The target is Altered inheritance rate of mitochondria protein 29, from Saccharomycetales.

Target sequence: MSAPVDYDQNEPLTSTLRPQTNAILTIRIIKSFPYRSIKNHVLKDVDLVNTTAGDLLEQIKTLIKTTSALRPYRTTEFDTLKIYTKAHGSKTMNLVINFEHDDDWIMSDLSRTLADYGVENETEISVFNREAYEEFKKNPEEKW

Starting minibinder sequence: SAAERYMESLSDDDLLRLLYRMRDFFARRPGKDARDAEAWIQEAINLVQAGRRREAIEIAVEYYGQLSQ

In silico complex, binder last:
């Protein structure tokens, strides 16, 4: 960990292979933090420059309402987007979500574009209920 | 998935027994996540009893994986 800058600079190469107007994103749909109830969904051809956080959130809500396998996810109020990782996935299998970066990785201004938030091709973004997230942060016990 | 194939192989009676065990698992836990899971498993039970076992399995597979963690 003492000199991560050189390693981080090597990680973004795949993120520059697609234009910002035609990106691939992984959406981590989190129904429950204690039970690690999560489904990943890949969005293709995302225009990061013209898509706002609000547009993305509404698109995800529509996906949940129209996908039969996501039926159990329909009773959760999905109101929050947070960048999970920009460069590469975490190596730890214990991370349902990163508790850090709430100030800059939570997309609290729904009118800002994804590119303005720093979202890149192959960025992973979590969608969840904010109240449940804050409750879990206070006492992160896994119920598994 | 392996969980879906397993559940598809069960008789309705064995599938209902599995669903009751799953519901009981969440009934013993506190919190709204457990109540929500319990309600969805009850919906899956109702679907099996109505002859709609494919839809029941789509719901149940979400909670089967949680039990096996």
């Amino acid at each position: 960990m003492s000199a991560p800058v050189d390693y981080d600079q090597n990680e973004p190469l795949t993120s520059t292979l697609r234009p910002q107007t035609n990106a691939i994103l992984t959406i981590r749909i989190i129904k429950s933090f204690p039970y690690r109830s999560i489904k990943n969904h890949v969005l293709k051809d995302v225009d990061l420059v013209n898509t706002t956080a609000g547009d993305l959130l509404e698109q995800i809500k529509t996906l949940i309402k129209t996908t039969s396998a996501l039926r159990p996810y329909r009773t959760t109020e999905f109101d929050t987007l947070k960048i999970y990782t920009k460069a590469h996935g975490s190596k730890t299998m214990n991370l349902v979500i990163n508790f850090e970066h709430d100030d800059d990785w939570i997309m609290s201004d729904l009118s800002r574009t994804l590119a303005d938030y720093g979202v890149e091709n192959e960025t992973e973004i979590s969608v969840f209920n904010r109240e449940a997230y804050e409750e879990f942060k206070k006492n992160p016990e896994e119920k598994w | 998935s392996a969980a879906e194939r397993y559940m598809e192989s069960l008789s309705d009676d064995d599938l209902l027994r599995l669903l009751y065990r799953m519901r009981d698992f969440f009934a013993r836990r506190p919190g709204k996540d457990a109540r929500d899971a319990e309600a969805w498993i009850q919906e899956a039970i109702n679907l099996v009893q109505a002859g709609r076992r494919r839809e029941a399995i789509e719901i149940a597979v979400e909670y089967y994986g949680q039990l096996s963690q």

All structures and binding effects here are computed predictions, not experimental findings.

## Trial 1: Positions 26 and 69

Does mutating phenylalanine 26 to methionine and glutamine 69 to isoleucine give better affinity than the starting design, our reference? The binder's Phe26 rests against target Tyr35, and its Gln69 against target Trp144.

No, predicted affinity is poorer, and the reference stays. Both replacements keep those partners, but binder Glu62 stops touching target Lys31. Methionine may suit Tyr35 less than an aromatic ring does, though either mutation could be responsible.

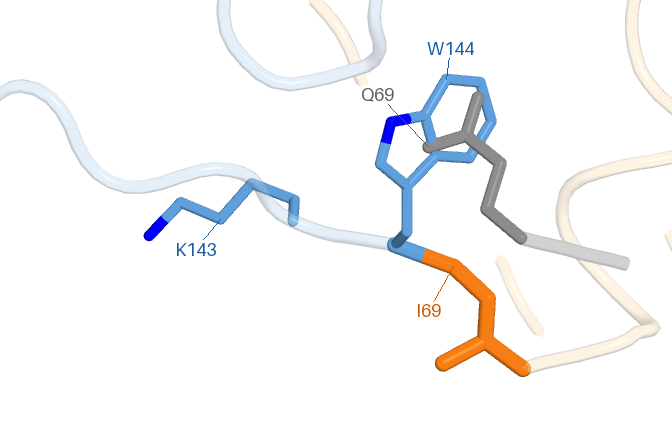
Glutamine 69 to isoleucine near target Lys143 and Trp144, with the old binder overlaid on the new pose (old side chain gray, new orange, target blue). Dashes in these pictures mark polar contacts in a single prediction; the text counts only contacts that most of the models share.

## Trial 2: Positions 38 and 66

Does changing glutamate 38 to valine and glutamine 66 to valine cost any binding? Glu38 has no lasting target contact, while Gln66 lies against target Tyr35 and hydrogen-bonds to Ser37.

No, predicted binding improves, and this variant becomes the reference. Neither valine engages the target steadily, and binder Tyr63 no longer packs against target Lys31, so the contacts do not explain the gain.

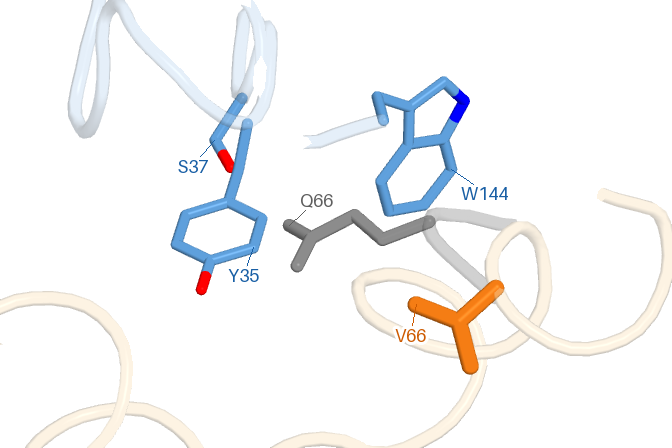
Glutamine 66 to valine, with target Tyr35, Ser37 and Trp144.

## Trial 3: Position 13

What is the net effect of mutating aspartate 13 to glutamate? Asp13 sits in the binder's second helix, outside the interface.

Essentially none is predicted, and the reference is kept. Glutamate also stays clear of the target and retains the negative charge, which probably explains the tolerance.

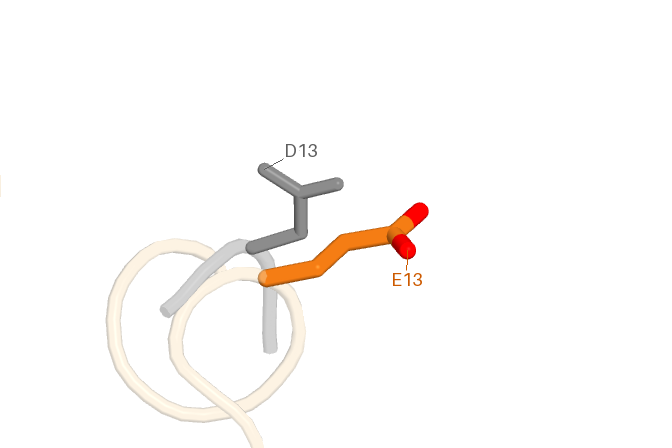
Aspartate 13 to glutamate, with no target residue near enough to draw.

## Trial 4: Positions 26, 62 and 69

What do phenylalanine 26 to tyrosine, glutamate 62 to glycine and glutamine 69 to asparagine together do to binding? Phe26 touches target Tyr35, and Gln69 currently has no steady partner. Glu62 forms a salt bridge with target Lys39, lies against Pro72 and Tyr73, and hydrogen-bonds to Tyr73.

They impair predicted binding and are dropped. Tyr26 still meets Tyr35, Asn69 grazes target Trp144, and Gly62 makes only a backbone hydrogen bond to target Ile38. Binder Phe25 gains contacts, but Asp36 and Trp40 lose their hydrogen bonds to target Thr75. Removing the glutamate side chain is a plausible cause, though it is not isolated here.

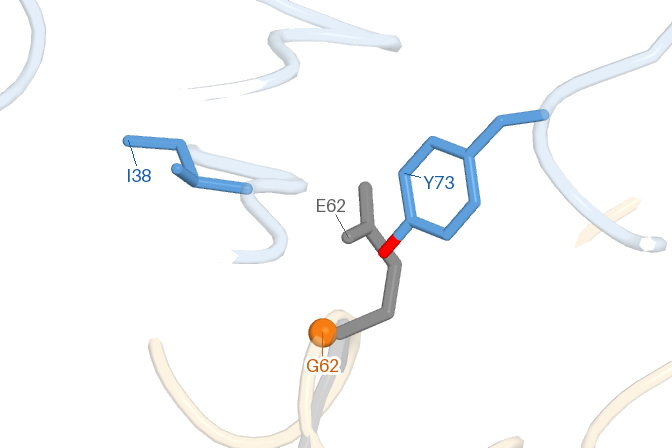
Glutamate 62 to glycine near target Ile38 and Tyr73, with the old binder overlaid on the new pose.

## Trial 5: Positions 29 and 33

Does mutating arginine 29 to tyrosine and aspartate 33 to asparagine improve affinity? Arg29, in a loop, touches and hydrogen-bonds to target Tyr35. Asp33, in the third helix, hydrogen-bonds to target Ser32 and nestles against Ser32 and Tyr35.

No, predicted affinity is far poorer, and the reference stands. The variant cannot be placed reliably on the target. Either mutation might disrupt the hydrogen bonding around Ser32 and Tyr35.

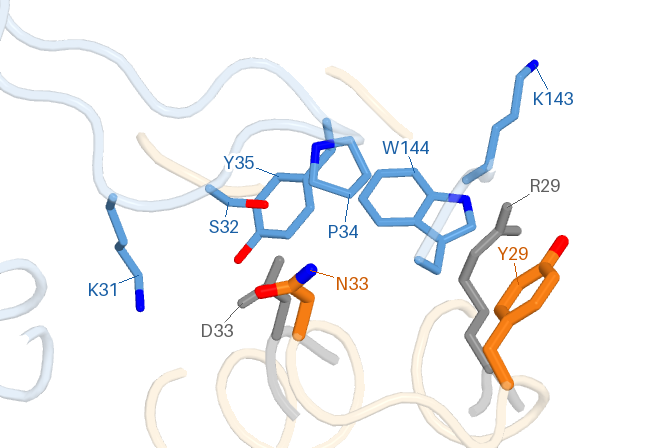
Arginine 29 to tyrosine and aspartate 33 to asparagine, with target residues including Ser32, Tyr35 and Trp144.

## Trial 6: Position 58

Does changing glutamate 58 to lysine cost any binding? Glu58, in the fourth helix, hydrogen-bonds to target Ser68.

Yes, predicted binding weakens, so glutamate stays. Lys58 finds no steady partner. Losing contact with Ser68 probably hurts, and a positive charge may be unwelcome on a target face bearing Lys39 and Arg71.

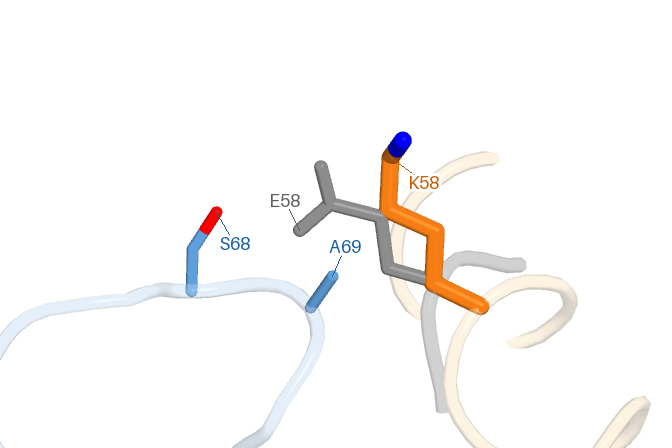
Glutamate 58 to lysine, with target Ser68 and Ala69.

## Trial 7: Position 33

What is the net effect of aspartate 33 to asparagine alone? Asp33 hydrogen-bonds to target Ser32 and sits against it and Tyr35.

A large net loss in binding is predicted, and the mutation is discarded. No dependable binding arrangement emerges, so this change suffices to produce the kind of loss seen in trial 5. Asparagine is similar in size but neutral, suggesting that the site needs a carboxylate, a stronger hydrogen-bond acceptor.

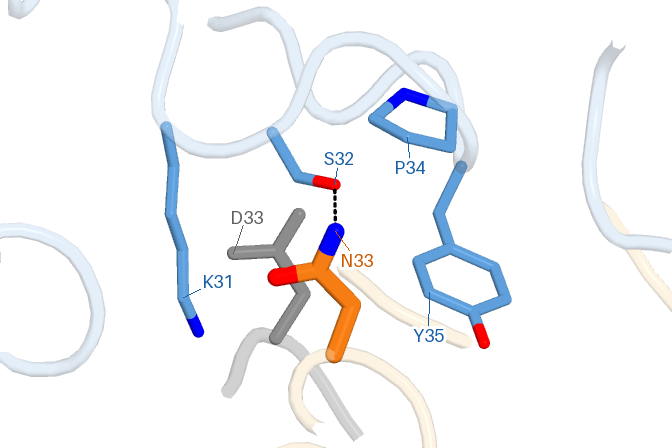
Aspartate 33 to asparagine, with target Lys31, Ser32, Pro34 and Tyr35.

## Trial 8: Positions 26, 40 and 66

What happens to binding with phenylalanine 26 to tyrosine, tryptophan 40 to aspartate and valine 66 to aspartate? Phe26 touches target Tyr35, and Val66 has no steady partner. Trp40, in the third helix, covers target Arg71, Pro72 and Thr75 and hydrogen-bonds to Thr75.

Predicted binding is severely impaired, and the reference remains. The modelled complex is too uncertain to show new contacts. Aspartate probably cannot replace tryptophan's broad ring, although any of these mutations could contribute.

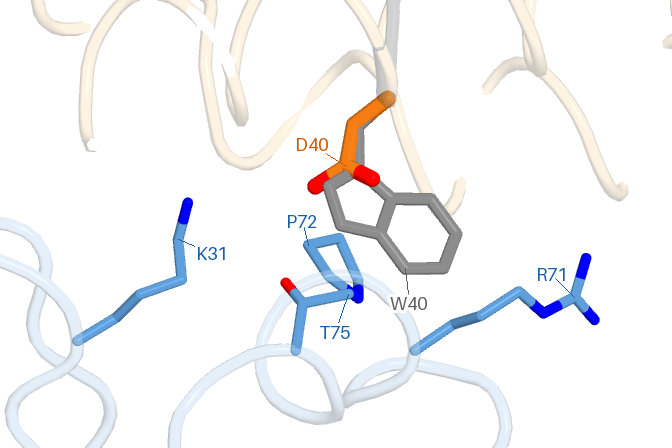
Tryptophan 40 to aspartate near target Arg71, Pro72 and Thr75, with the variant overlaid on the earlier pose.

## Trial 9: Positions 26 and 40

Do phenylalanine 26 to tyrosine and tryptophan 40 to aspartate give better affinity than the reference when Val66 is retained? Phe26 meets target Tyr35, and Trp40 spans target Arg71, Pro72 and Thr75.

No, predicted affinity is far poorer, and both are dropped. Placement is again unreliable, even without aspartate at 66. Since Tyr26 still allowed a defined complex in trial 4, losing tryptophan is the likelier cause, though it is not tested alone.

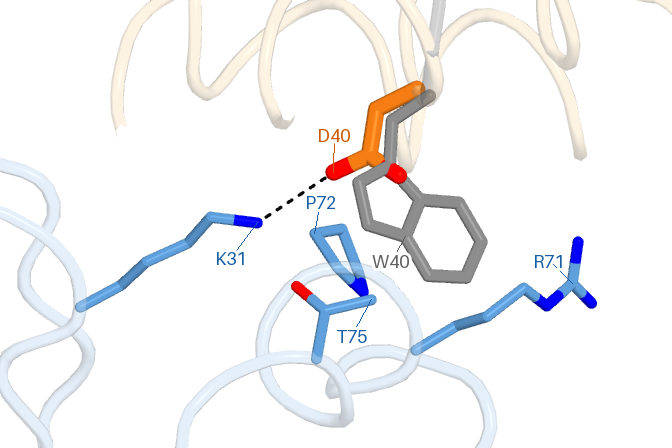
Tryptophan 40 to aspartate, with target Lys31, Arg71, Pro72 and Thr75.

## Trial 10: Position 62

Is there a binding cost to mutating glutamate 62 to asparagine? From the fourth helix, Glu62 pairs with target Lys39, hydrogen-bonds to Tyr73 and lies against Pro72 and Tyr73.

Yes, the predicted cost is large, and glutamate stays. Asn62 only brushes target Lys39, Ala69, Pro72 and Tyr73. Binder Trp40 and Tyr63 also lose their respective hydrogen bonds to target Thr75 and Lys31. The shorter, neutral side chain apparently lacks the reach and charge to anchor this region, consistent with the glycine variant in trial 4.

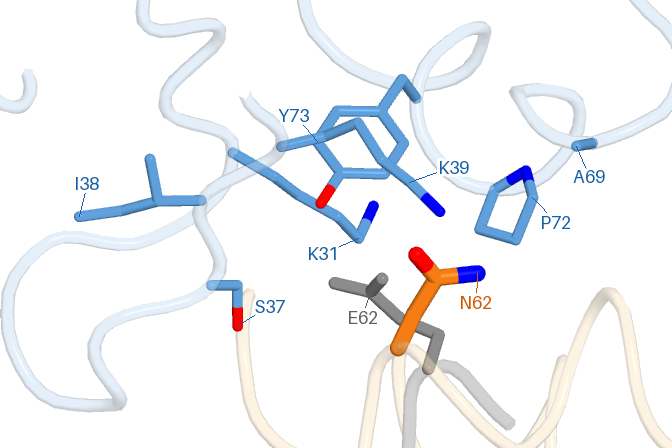
Glutamate 62 to asparagine, with target residues including Lys39, Pro72 and Tyr73.

## Trial 11: Position 65

What is the net effect of changing glycine 65 to alanine? Gly65 lies in the fourth helix and makes no persistent target contact.

A net gain in binding is predicted, making this the reference. Ala65 has no steady partner either, but binder Phe25 and Phe26 now reach target Trp144, and binder Ala34 forms a backbone hydrogen bond to target Tyr35. Binder Arg29 and Asp33 give up some packing. Alanine favors helices more than glycine does, so it may help by steadying the fold.

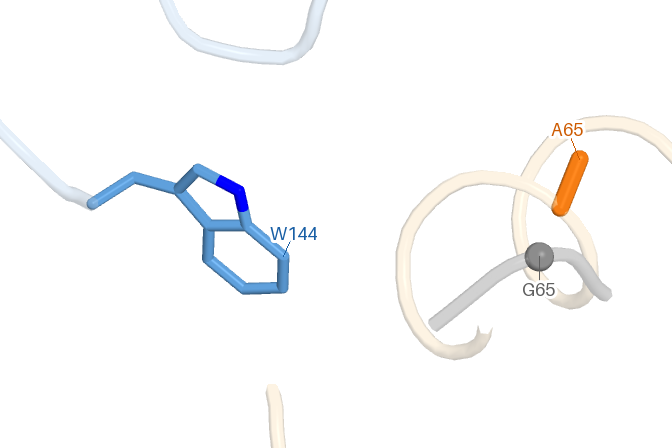
Glycine 65 to alanine, with target Trp144.

## Trial 12: Position 66

What does valine 66 to alanine do to binding? In the current reference, Val66 rests against target Tyr35 and Trp144.

It impairs predicted binding, so valine is retained. Ala66 reaches only Trp144, and binder Ala34 and Gln69 lose their hydrogen bonds to Tyr35. A methyl group seems too small to support both aromatic residues.

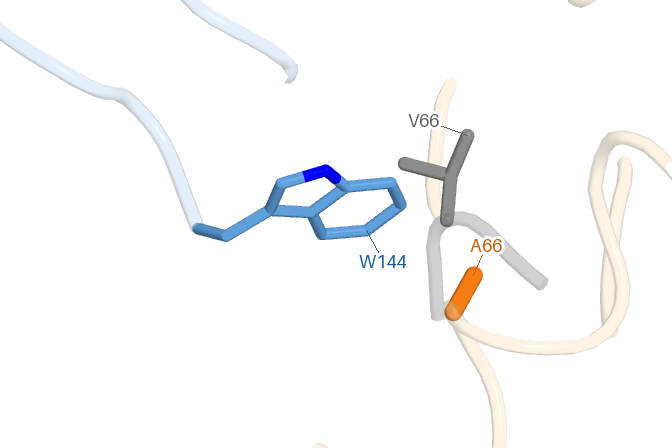
Valine 66 to alanine near target Trp144, with the old binder overlaid on the new pose.

## Trial 13: Positions 7, 41 and 58

Do methionine 7 to leucine, isoleucine 41 to leucine and glutamate 58 to tyrosine improve affinity? Of the original residues, only Glu58 steadily engages the target, hydrogen-bonding to Ser68.

Yes, predicted affinity is better, and all three enter the reference. The leucines stay out of the interface, while Tyr58 lies against target Ser68 and Ala69. Binder Glu43 gains a salt bridge to target Arg71, and binder Ile59 replaces Tyr63 against target Pro72. The tyrosine ring may suit these small target residues, but the leucines could also help by adjusting the fold.

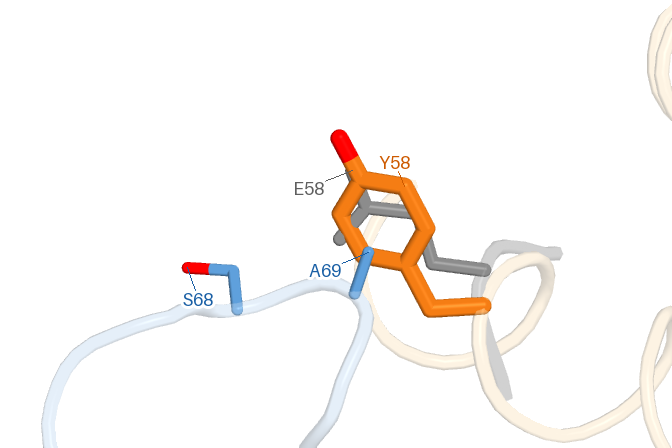
Glutamate 58 to tyrosine, with target Ser68 and Ala69.

## Trial 14: Position 55

Does mutating glutamate 55 to proline cost any binding? Glu55, in the fourth helix, forms a salt bridge with target Arg71.

Yes, predicted binding falls sharply, and the reference is unchanged. The binder docks differently, with Pro55 against target Tyr35. Proline removes the charge and can distort a helix, and either effect might undo the original arrangement.

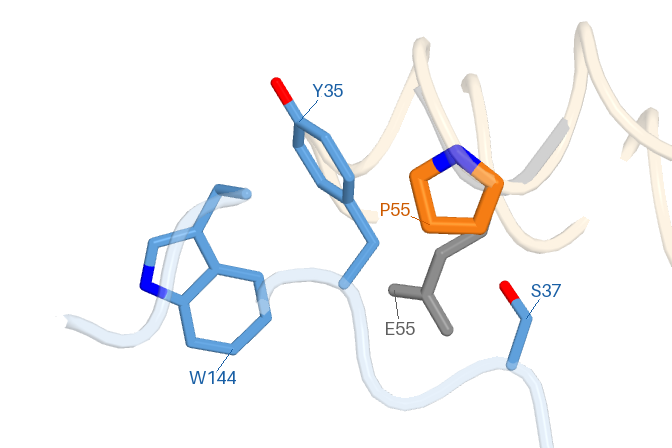
Glutamate 55 to proline near target Tyr35, Ser37 and Trp144, with the old binder overlaid on the new pose.

## Trial 15: Positions 29, 37 and 62

What is the net effect of arginine 29 to tyrosine, alanine 37 to arginine and glutamate 62 to lysine? Arg29 now hydrogen-bonds to the backbone of target Trp144, Ala37 has no steady partner, and Glu62 engages target Lys39, Pro72 and Tyr73.

A large net loss in binding is predicted, and none is kept. No trustworthy complex emerges. Repulsion between binder Lys62 and target Lys39 would fit the earlier results, but the other mutations may share responsibility.

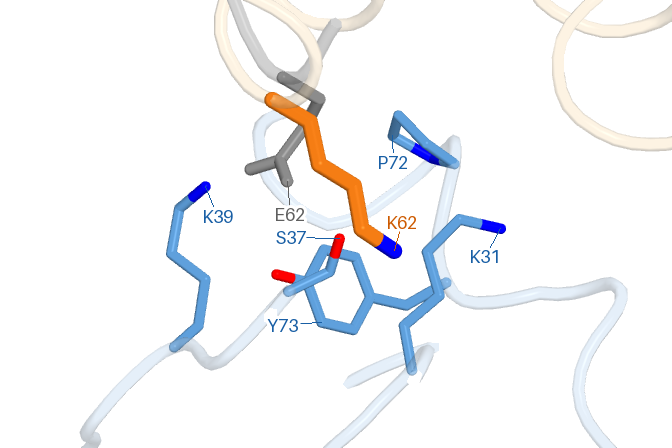
Glutamate 62 to lysine near target Lys31, Lys39, Pro72 and Tyr73, with the variant overlaid on the earlier pose.

## Trial 16: Position 25

What does phenylalanine 25 to tyrosine do to binding? Phe25, in the second helix, leans on target Trp144.

It leaves predicted binding about the same, and the reference stays. Tyr25 keeps that contact, suggesting that the added hydroxyl matters little.

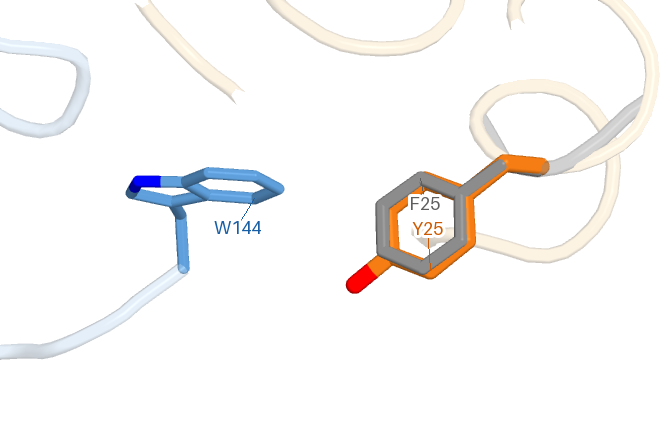
Phenylalanine 25 to tyrosine, with target Trp144.

## What the target wants

The best design comes from trial 13 and is predicted to bind far better than the start. It carries Leu7, Val38, Leu41, Tyr58, Ala65 and Val66.

Final sequence: SAAERYLESLSDDDLLRLLYRMRDFFARRPGKDARDAVAWLQEAINLVQAGRRREAIYIAVEYYAVLSQ

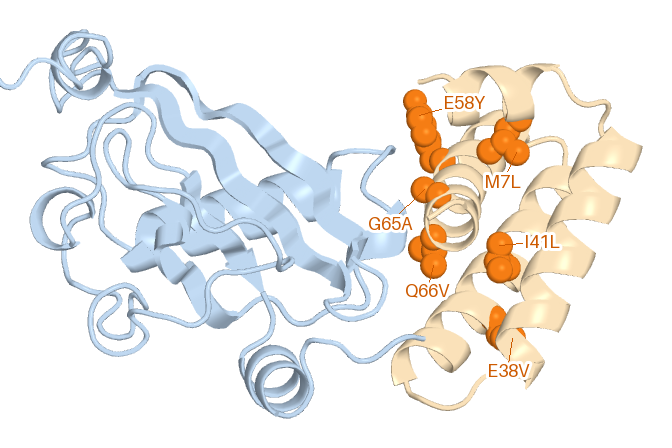
The final complex, with the target pale blue, the binder pale orange and side chains that differ from the start as orange spheres.

The predictions favor acidic side chains facing this positively charged, polar site. Single mutations give the clearest support to binder Asp33 at target Ser32 and binder Glu62 at target Lys39 and Tyr73. The binder's Asp36 also pairs with target Lys31, and its Glu43 and Glu55 with target Arg71.

They also favor broad rings and nonpolar packing. Binder Trp40 covers target Arg71, Pro72 and Thr75, and binder Tyr58 covers target Ser68 and Ala69, though neither ring's contribution is isolated. Around target Tyr35 and Trp144, the preferred binder offers phenylalanine at 26, phenylalanine or tyrosine at 25, and valine rather than alanine at 66. Alanine is favored over glycine at 65, probably as helix support.

The predicted losses argue against neutralizing Asp33 or Glu62, placing lysine at 58 or 62, trading Trp40 for a small charged residue, or putting proline into the helix at 55.